User: What surface does this minibinder cover on its target, a putative pre-16S rRNA nuclease from Eubacteriales?

Target: MGRIVALDVGDARIGIAVSDPMKIVANPLNTLFRKKTDEDFEEIARIVREQDAELVVCGLPKSMNNQENAQTAKTREFAEKLKSYISVPVKFFDERLTTVSAERALIEGGVRREDRKNVIDKVAATMILQNYLAYIN

Starting binder: QIDLKKMLKKFEKIEKILDEGNIEDYKRLGVPNVIAGVILQVAKEQGLEEVTEEVIERKEKLYEKLARIKERKNQ

Here is the predicted structure of the unmutated complex.
């Protein structure tokens, strides 16, 4: 039973999260600072092998009206090239609402606005994966 | 240092909600796990061993609760 690796693909950085083997929780793994060369794909392939992943999930940035934008196209392009470096499927997962749930929880917990912003900025890949786990569980 | 400990204390009231578990509660309760992961990462970077140990314990409890929710869904 393999793990799931999730990617938050940005222009300068790729956030990486990984699940436990039982697919209960998502944890942050690391941040890849992109070289914009094949090395980026090779590093992700190494991580997929090391984690014994069965699936890669890429967050898919869309506008709130479900329309694709330039960042969406970049993410799709990245994922298509990644497929030639790995032997497991790549799925997309809508990330439009990934931070809404985190912000509600922090508000309910009484966390100040300034602290909420700092936490939200650090959680993106892990929230993508945690929401995906909730979707399949 | 103090902000991280205060954030951990606020997670206690969320744990009671986890025991009612359903698919919507799974989505909501996954968020504390993600937040705890960020706190753990920062605590390790800052060498805050007491916070690190407390966060690990909290994440283990969250894992057990989320696992029970998944187990009930499979039945």
């Amino acid at each position: 039973m393999g793990r799931i690796v999730a990617l938050d693909v940005g222009d300068a950085r790729i956030g990486i999260a990984v699940s436990d083997p039982m697919k209960i929780v998502a944890n942050p793994l690391n941040t890849l600072f992109r070289k914009k060369t094949d090395e980026d794909f090779e590093e992700i392939a190494r991580i997929v092998r090391e984690q014994d992943a069965e699936l890669v999930v890429c967050g898919l940035p869309k506008s709130m009206n479900n329309q694709e934008n330039a960042q969406t196209a970049k993410t799709r392009e990245f994922a298509e090239k990644l497929k030639s470096y790995i032997s497991v499927p790549v799925k997309f997962f809508d990330e439009r609402l990934t931070t809404v749930s985190a912000e509600r929880a922090l508000i309910e917990g009484g966390v100040r606005r300034e602290d909420r912003k700092n936490v939200i900025d650090k959680v993106a890949a892990t929230m993508i994966l945690q929401n995906y786990l909730a979707y399949i569980n | 240092q103090i902000d991280l400990k205060k954030m951990l204390k606020k997670f206690e009231k969320i744990e009671k909600i986890l025991d009612e578990g359903n698919i919507e509660d799974y989505k909501r309760l996954g968020v504390p796990n993600v937040i705890a992961g960020v706190i753990l990462q920062v605590a390790k970077e800052q060498g805050l061993e007491e916070v690190t140990e407390e966060v690990i314990e909290r994440k283990e409890k969250l894992y057990e609760k989320l696992a029970r929710i998944k187990e009930r869904k499979n039945q």

Advisor: It covers a largely helical face, roughly S101 to N137, and a neighboring loop and strand from D20 to N27. All structures and binding effects here are inferred by computation, not observed. Each step modifies the parent sequence, meaning the best design so far.

User: Binder I14 has no stable target contact, while N33 touches target V25 and hydrogen-bonds to Q130 and the A26 backbone. Is I14V+N33Y a stronger or weaker binder than the start?

Advisor: Stronger, by prediction, and it becomes the parent sequence. Y33 lies against target V25 and N27, hydrogen-bonding to N27, and binder E45 gains a salt bridge to target K122. The ring may cover the strand better, though this step cannot separate the two substitutions.

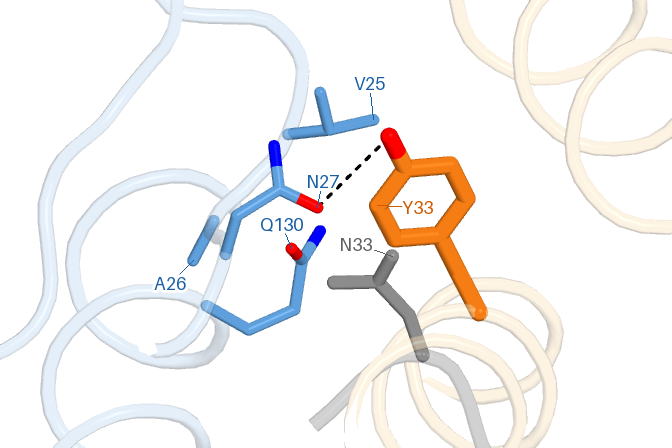
Binder N33Y, with the old side chain gray, the new one orange, and target V25, A26, N27 and Q130 blue. The close-ups each come from a single predicted structure, whose polar contacts are dashed; some don't hold up in repeat predictions, and the text doesn't count them.

User: Binder K10 has no stable contact here, and V34 sits against target T126, M127 and Q130. True or false: K10S+V34I would cost some binding.

Advisor: True, predicted binding is lost, so the parent sequence stays. S10 makes no lasting contact, and I34 adds target V123. The site may be too snug for isoleucine, but either substitution could be responsible.

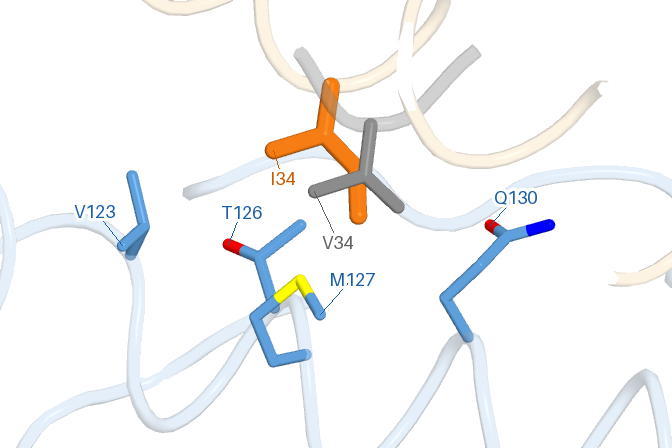
Binder V34I with target V123, T126, M127 and Q130.

User: Binder K70 hydrogen-bonds to the target's M22 backbone and touches N137. Should I expect K70Q to leave binding intact, or change it?

Advisor: Expect a change for the worse. Q70 touches target I24 and hydrogen-bonds to N137 but gives up M22. Lysine's longer, charged side chain probably suits that backbone better.

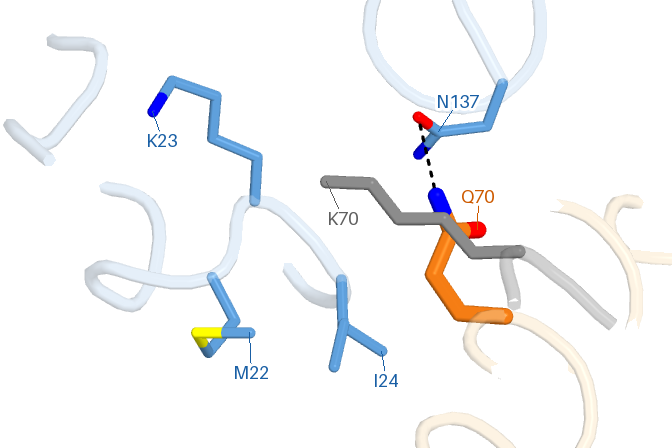
Binder K70Q with target M22, K23, I24 and N137.

User: Binder G30 only grazes target Q130. In which direction does G30Q push binding?

Advisor: Downward, in the prediction. Q30 rests against target Q130 and hydrogen-bonds to the I24 backbone. Those added contacts don't explain the loss; perhaps a side chain fits here only with strain.

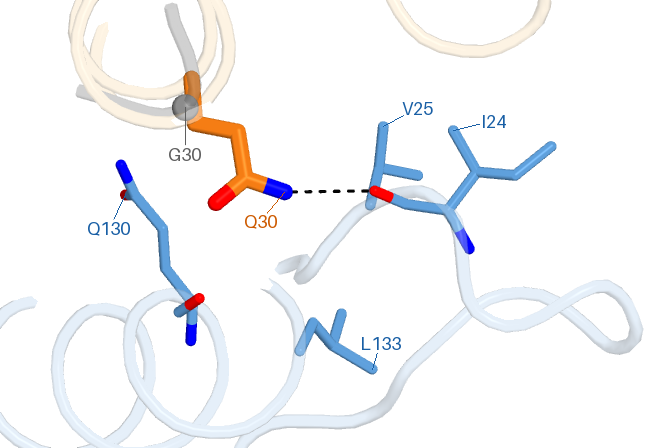
Binder G30Q with target I24, V25, Q130 and L133.

User: Binder M7 leans on target V111. Is M7E stronger or weaker than the parent sequence?

Advisor: Much weaker, as modelled. The binder repositions, and E7 only brushes target G109. Replacing a hydrophobic side chain with a charge probably spoils a nonpolar contact.

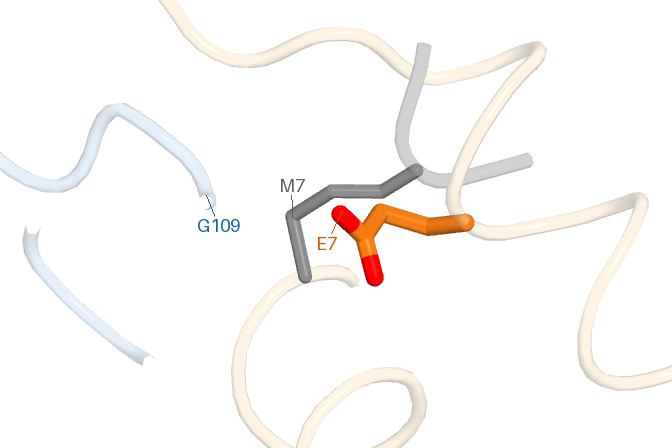
Binder M7E near target G109, with the old binder overlaid on the new pose.

User: Back to binder V34, against target T126, M127 and Q130. True or false: V34L would cost binding.

Advisor: True, and the predicted loss is large. L34 loses target T126, while binder Y26 loses its hydrogen bonds to the target's I24 backbone and N137. Leucine's extra bulk and different branching may pry a close fit apart.

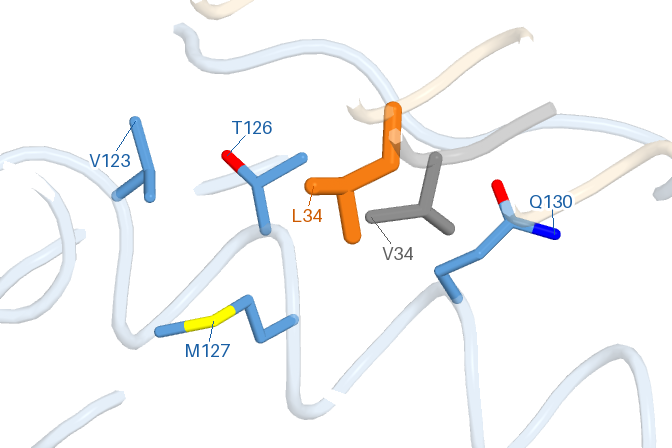
Binder V34L with target V123, T126, M127 and Q130.

User: Besides making those hydrogen bonds, binder Y26 touches target I24, A134 and N137. Binder V38 touches target V123. Does Y26L+V38I leave binding intact, or change it?

Advisor: It changes predicted binding greatly, for the worse. The binder cannot be placed reliably, so its new contacts are unknown. Losing tyrosine's ring and hydroxyl is a plausible cause, but V38I may contribute.

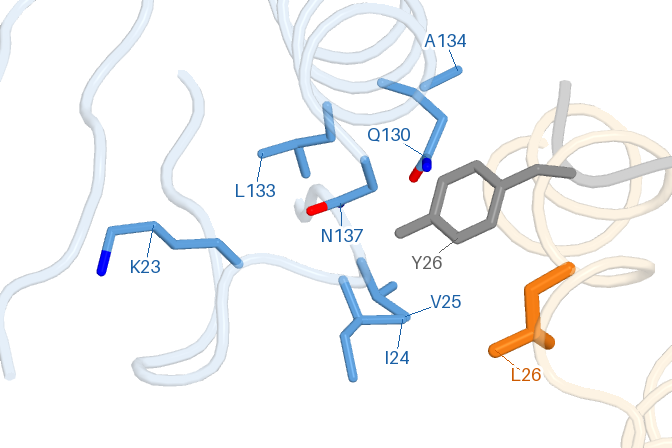
Binder Y26L with target residues including I24, L133, A134 and N137.

User: Binder P32 makes no lasting target contact. In which direction does P32F push binding?

Advisor: Upward, by prediction, and P32F joins the parent sequence. F32 only skims target E108, but binder R28 gains a salt bridge to it, and binder V31 meets target S101 and M127. Some contacts disappear, including the salt bridge to target K122. Removing proline may let the binder's second helix settle better, which could matter more than the new ring.

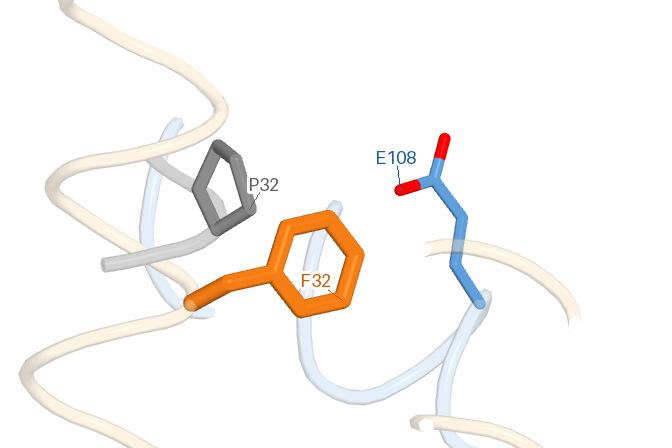
Binder P32F with target E108.

User: Binder Y33 now rests on target V25. Is the reversion Y33N stronger or weaker than the parent sequence?

Advisor: Far weaker, as computed. The binder moves, N33 hardly reaches target Q130, and binder Y26 loses both hydrogen bonds. This isolates position 33 and suggests that its tyrosine helps hold the binder's orientation.

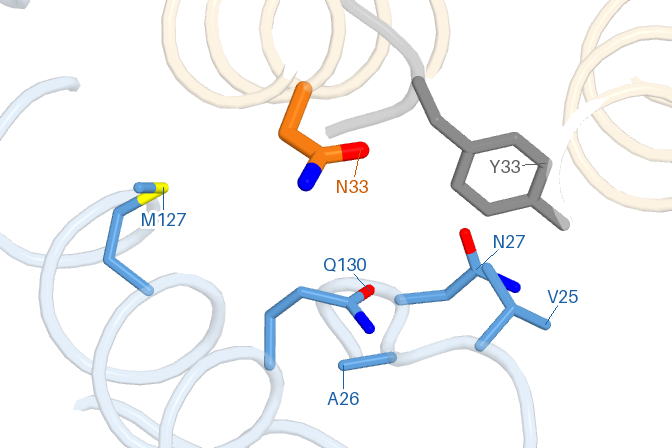
Binder Y33N with target V25, A26, N27, M127 and Q130.

User: Binder K27 touches target A134. True or false: K27Q would cost binding.

Advisor: False; it gains predicted binding and is carried forward. Q27 still touches target A134, so the contacts don't explain the gain. A neutral side chain may be easier to accommodate beside alanine.

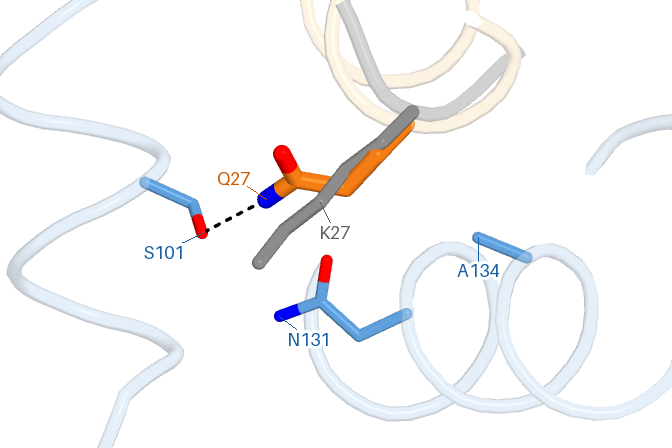
Binder K27Q with target S101, N131 and A134.

User: In this parent sequence, binder K10 lies across target G109 and G110. Should I expect K10S alone to leave binding intact, or change it?

Advisor: Expect it to worsen. S10 hydrogen-bonds to the target's G109 backbone but no longer reaches G110. Lysine's long side chain probably covers this turn better.

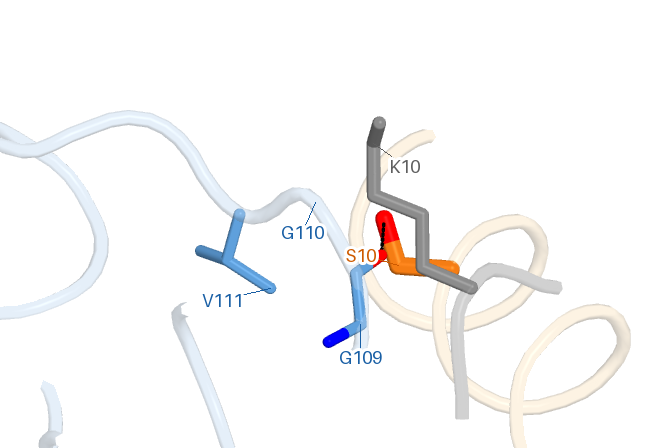
Binder K10S with target G109, G110 and V111, the old binder overlaid on the new pose.

User: Binder G37 has no consistent target contact. Which way does G37S push binding?

Advisor: Nowhere; predicted binding stays about level, and the substitution isn't kept. S37 touches target P28, so a small side chain seems to fit without adding much.

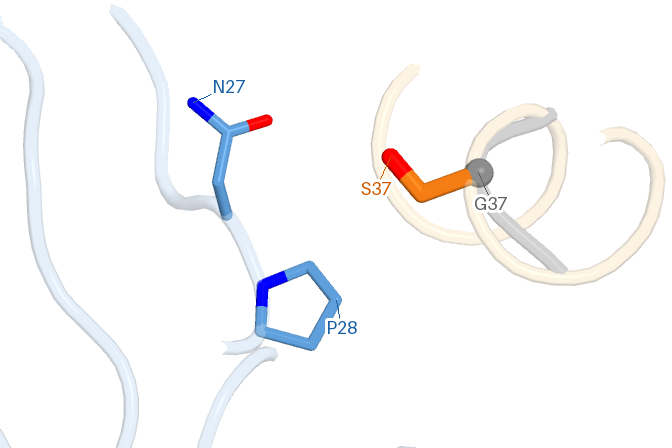
Binder G37S with target N27 and P28.

User: Binder G30 grazes target Q130, and binder K70 engages the target's M22 backbone and N137. Is G30Q+K70L stronger or weaker?

Advisor: Much weaker, in the prediction. Q30 meets target Q130 and L70 keeps target N137, but the M22 bond disappears, the binder slides, and its Y26 loses both hydrogen bonds. Crowding at position 30 and leucine's inability to replace lysine's bond could both contribute.

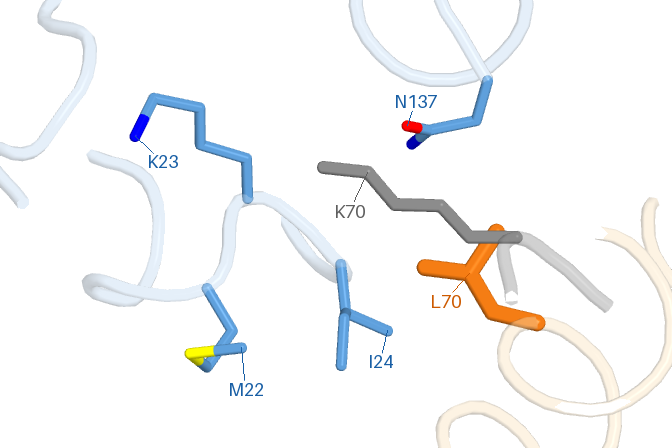
Binder K70L with target M22, K23, I24 and N137.

User: True or false: with binder G30 still skimming target Q130, G30Q alone would cost this parent sequence binding.

Advisor: True, with a large predicted loss even without K70L. Q30 touches target Q130 and hydrogen-bonds to the I24 backbone, while binder Y26 loses its bonds to that backbone and target N137. Competition may add to the damage, though the earlier G30Q variant suffers without losing those bonds.

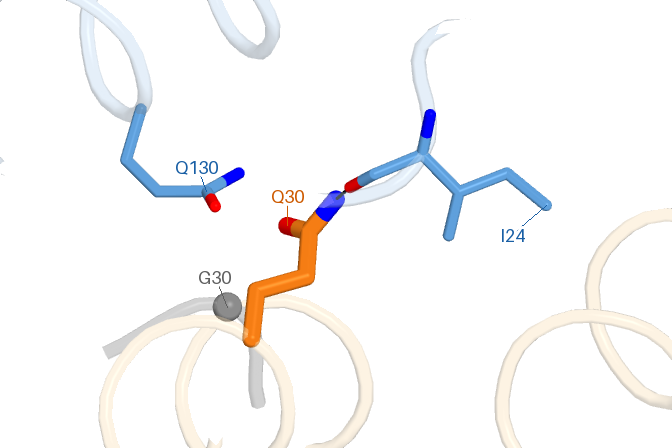
Binder G30Q with target I24 and Q130.

User: Binder I35 nestles against target L106. Does I35R leave binding intact, or change it?

Advisor: It changes for the worse, as modelled. R35 touches target A105 and forms a salt bridge with E108 but leaves L106. The charge pair apparently cannot repay the lost hydrophobic fit.

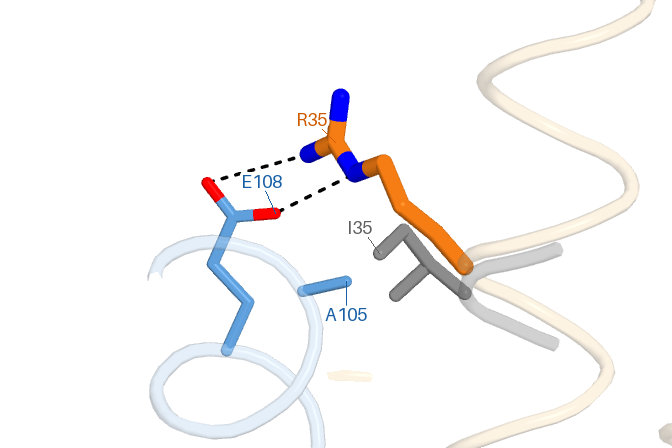
Binder I35R with target A105 and E108, the old binder overlaid on the new pose.

User: Binder Y63 touches target D20, I24 and V25, hydrogen-bonding to D20. In which direction does Y63M push binding?

Advisor: Predicted binding stays roughly put, and the parent sequence keeps Y63. M63 still touches target D20 and V25, suggesting that nonpolar bulk suffices without the hydrogen bond.

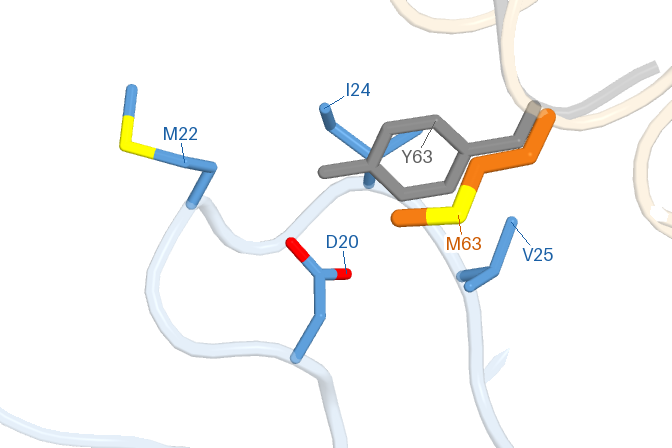
Binder Y63M with target D20, M22, I24 and V25.

User: Given binder G30's faint contact with target Q130, is G30K stronger or weaker than the parent sequence?

Advisor: Weaker, by prediction. K30 reaches target I24 and V25, but the binder is displaced and its Y26 loses both hydrogen bonds. As with glutamine, there seems to be too little room for a long side chain.

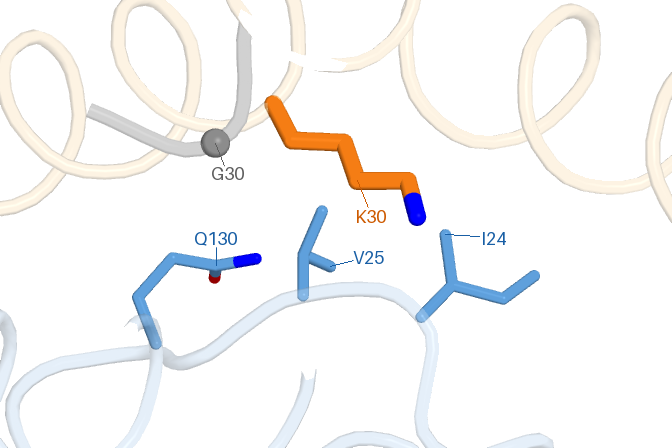
Binder G30K with target I24, V25 and Q130.

User: Binder Y33 touches target V25 and hydrogen-bonds to N27. True or false: Y33T would cost binding.

Advisor: True, predicted binding falls sharply. T33 touches target Q130 instead, the binder reorients, and its Y26 again loses both bonds. Like asparagine, threonine is probably too short to stand in for the ring.

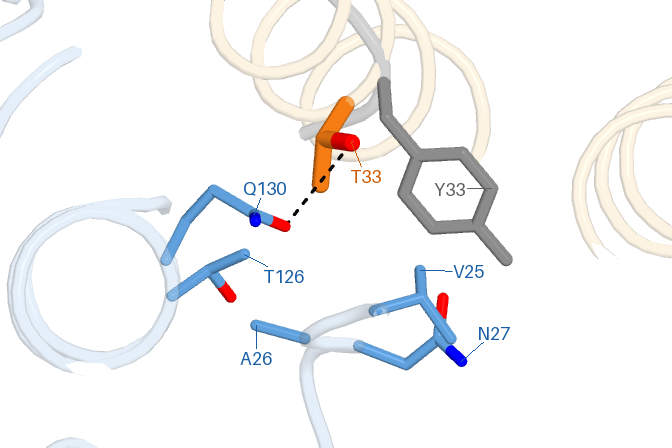
Binder Y33T with target V25, A26, N27, T126 and Q130.

User: Which design is best overall?

Advisor: I14V+K27Q+P32F+N33Y, which has a confidently modelled interface and is predicted to bind far better than the start.

Final binder: QIDLKKMLKKFEKVEKILDEGNIEDYQRLGVFYVIAGVILQVAKEQGLEEVTEEVIERKEKLYEKLARIKERKNQ

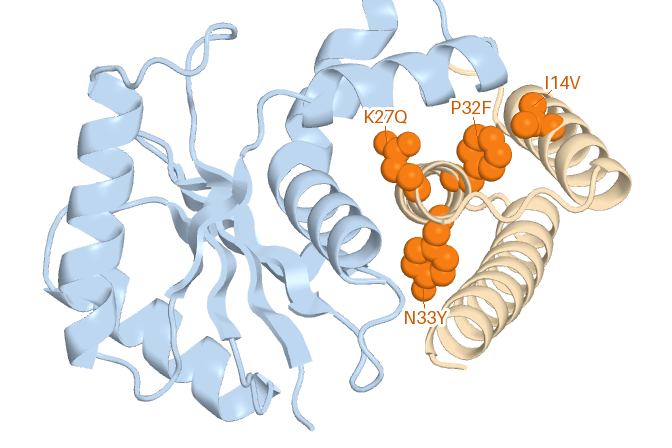
The final complex, with the target pale blue, the binder pale orange, and side chains that differ from the start as orange spheres.

User: What does this target want from a binder?

Advisor: The predictions favor an interface carried by the binder's second helix, with two tyrosines: Y26 bridging target I24 and N137, and Y33 over target V25 and N27. The evidence for Y33 is direct, whereas Y26 is implicated by a paired substitution and by how often its bonds vanish in poorer variants. That helix also does best with compact V34 against target T126, M127 and Q130, hydrophobic I35 against target L106, glycine at 30, glutamine over lysine at 27, and phenylalanine over proline at 32.

Around this core, the predictions favor nonpolar M7 on target V111, long K10 across target G109 and G110, and K70 reaching the target's M22 backbone. Binder positions 37 and 63 tolerate serine and methionine, respectively.

They argue against long side chains at binder position 30, small polar ones at 33, leucine at 34, and trading the hydrophobic contacts at 7 or 35 for charges. An added hydrogen bond or salt bridge does not by itself improve predicted binding.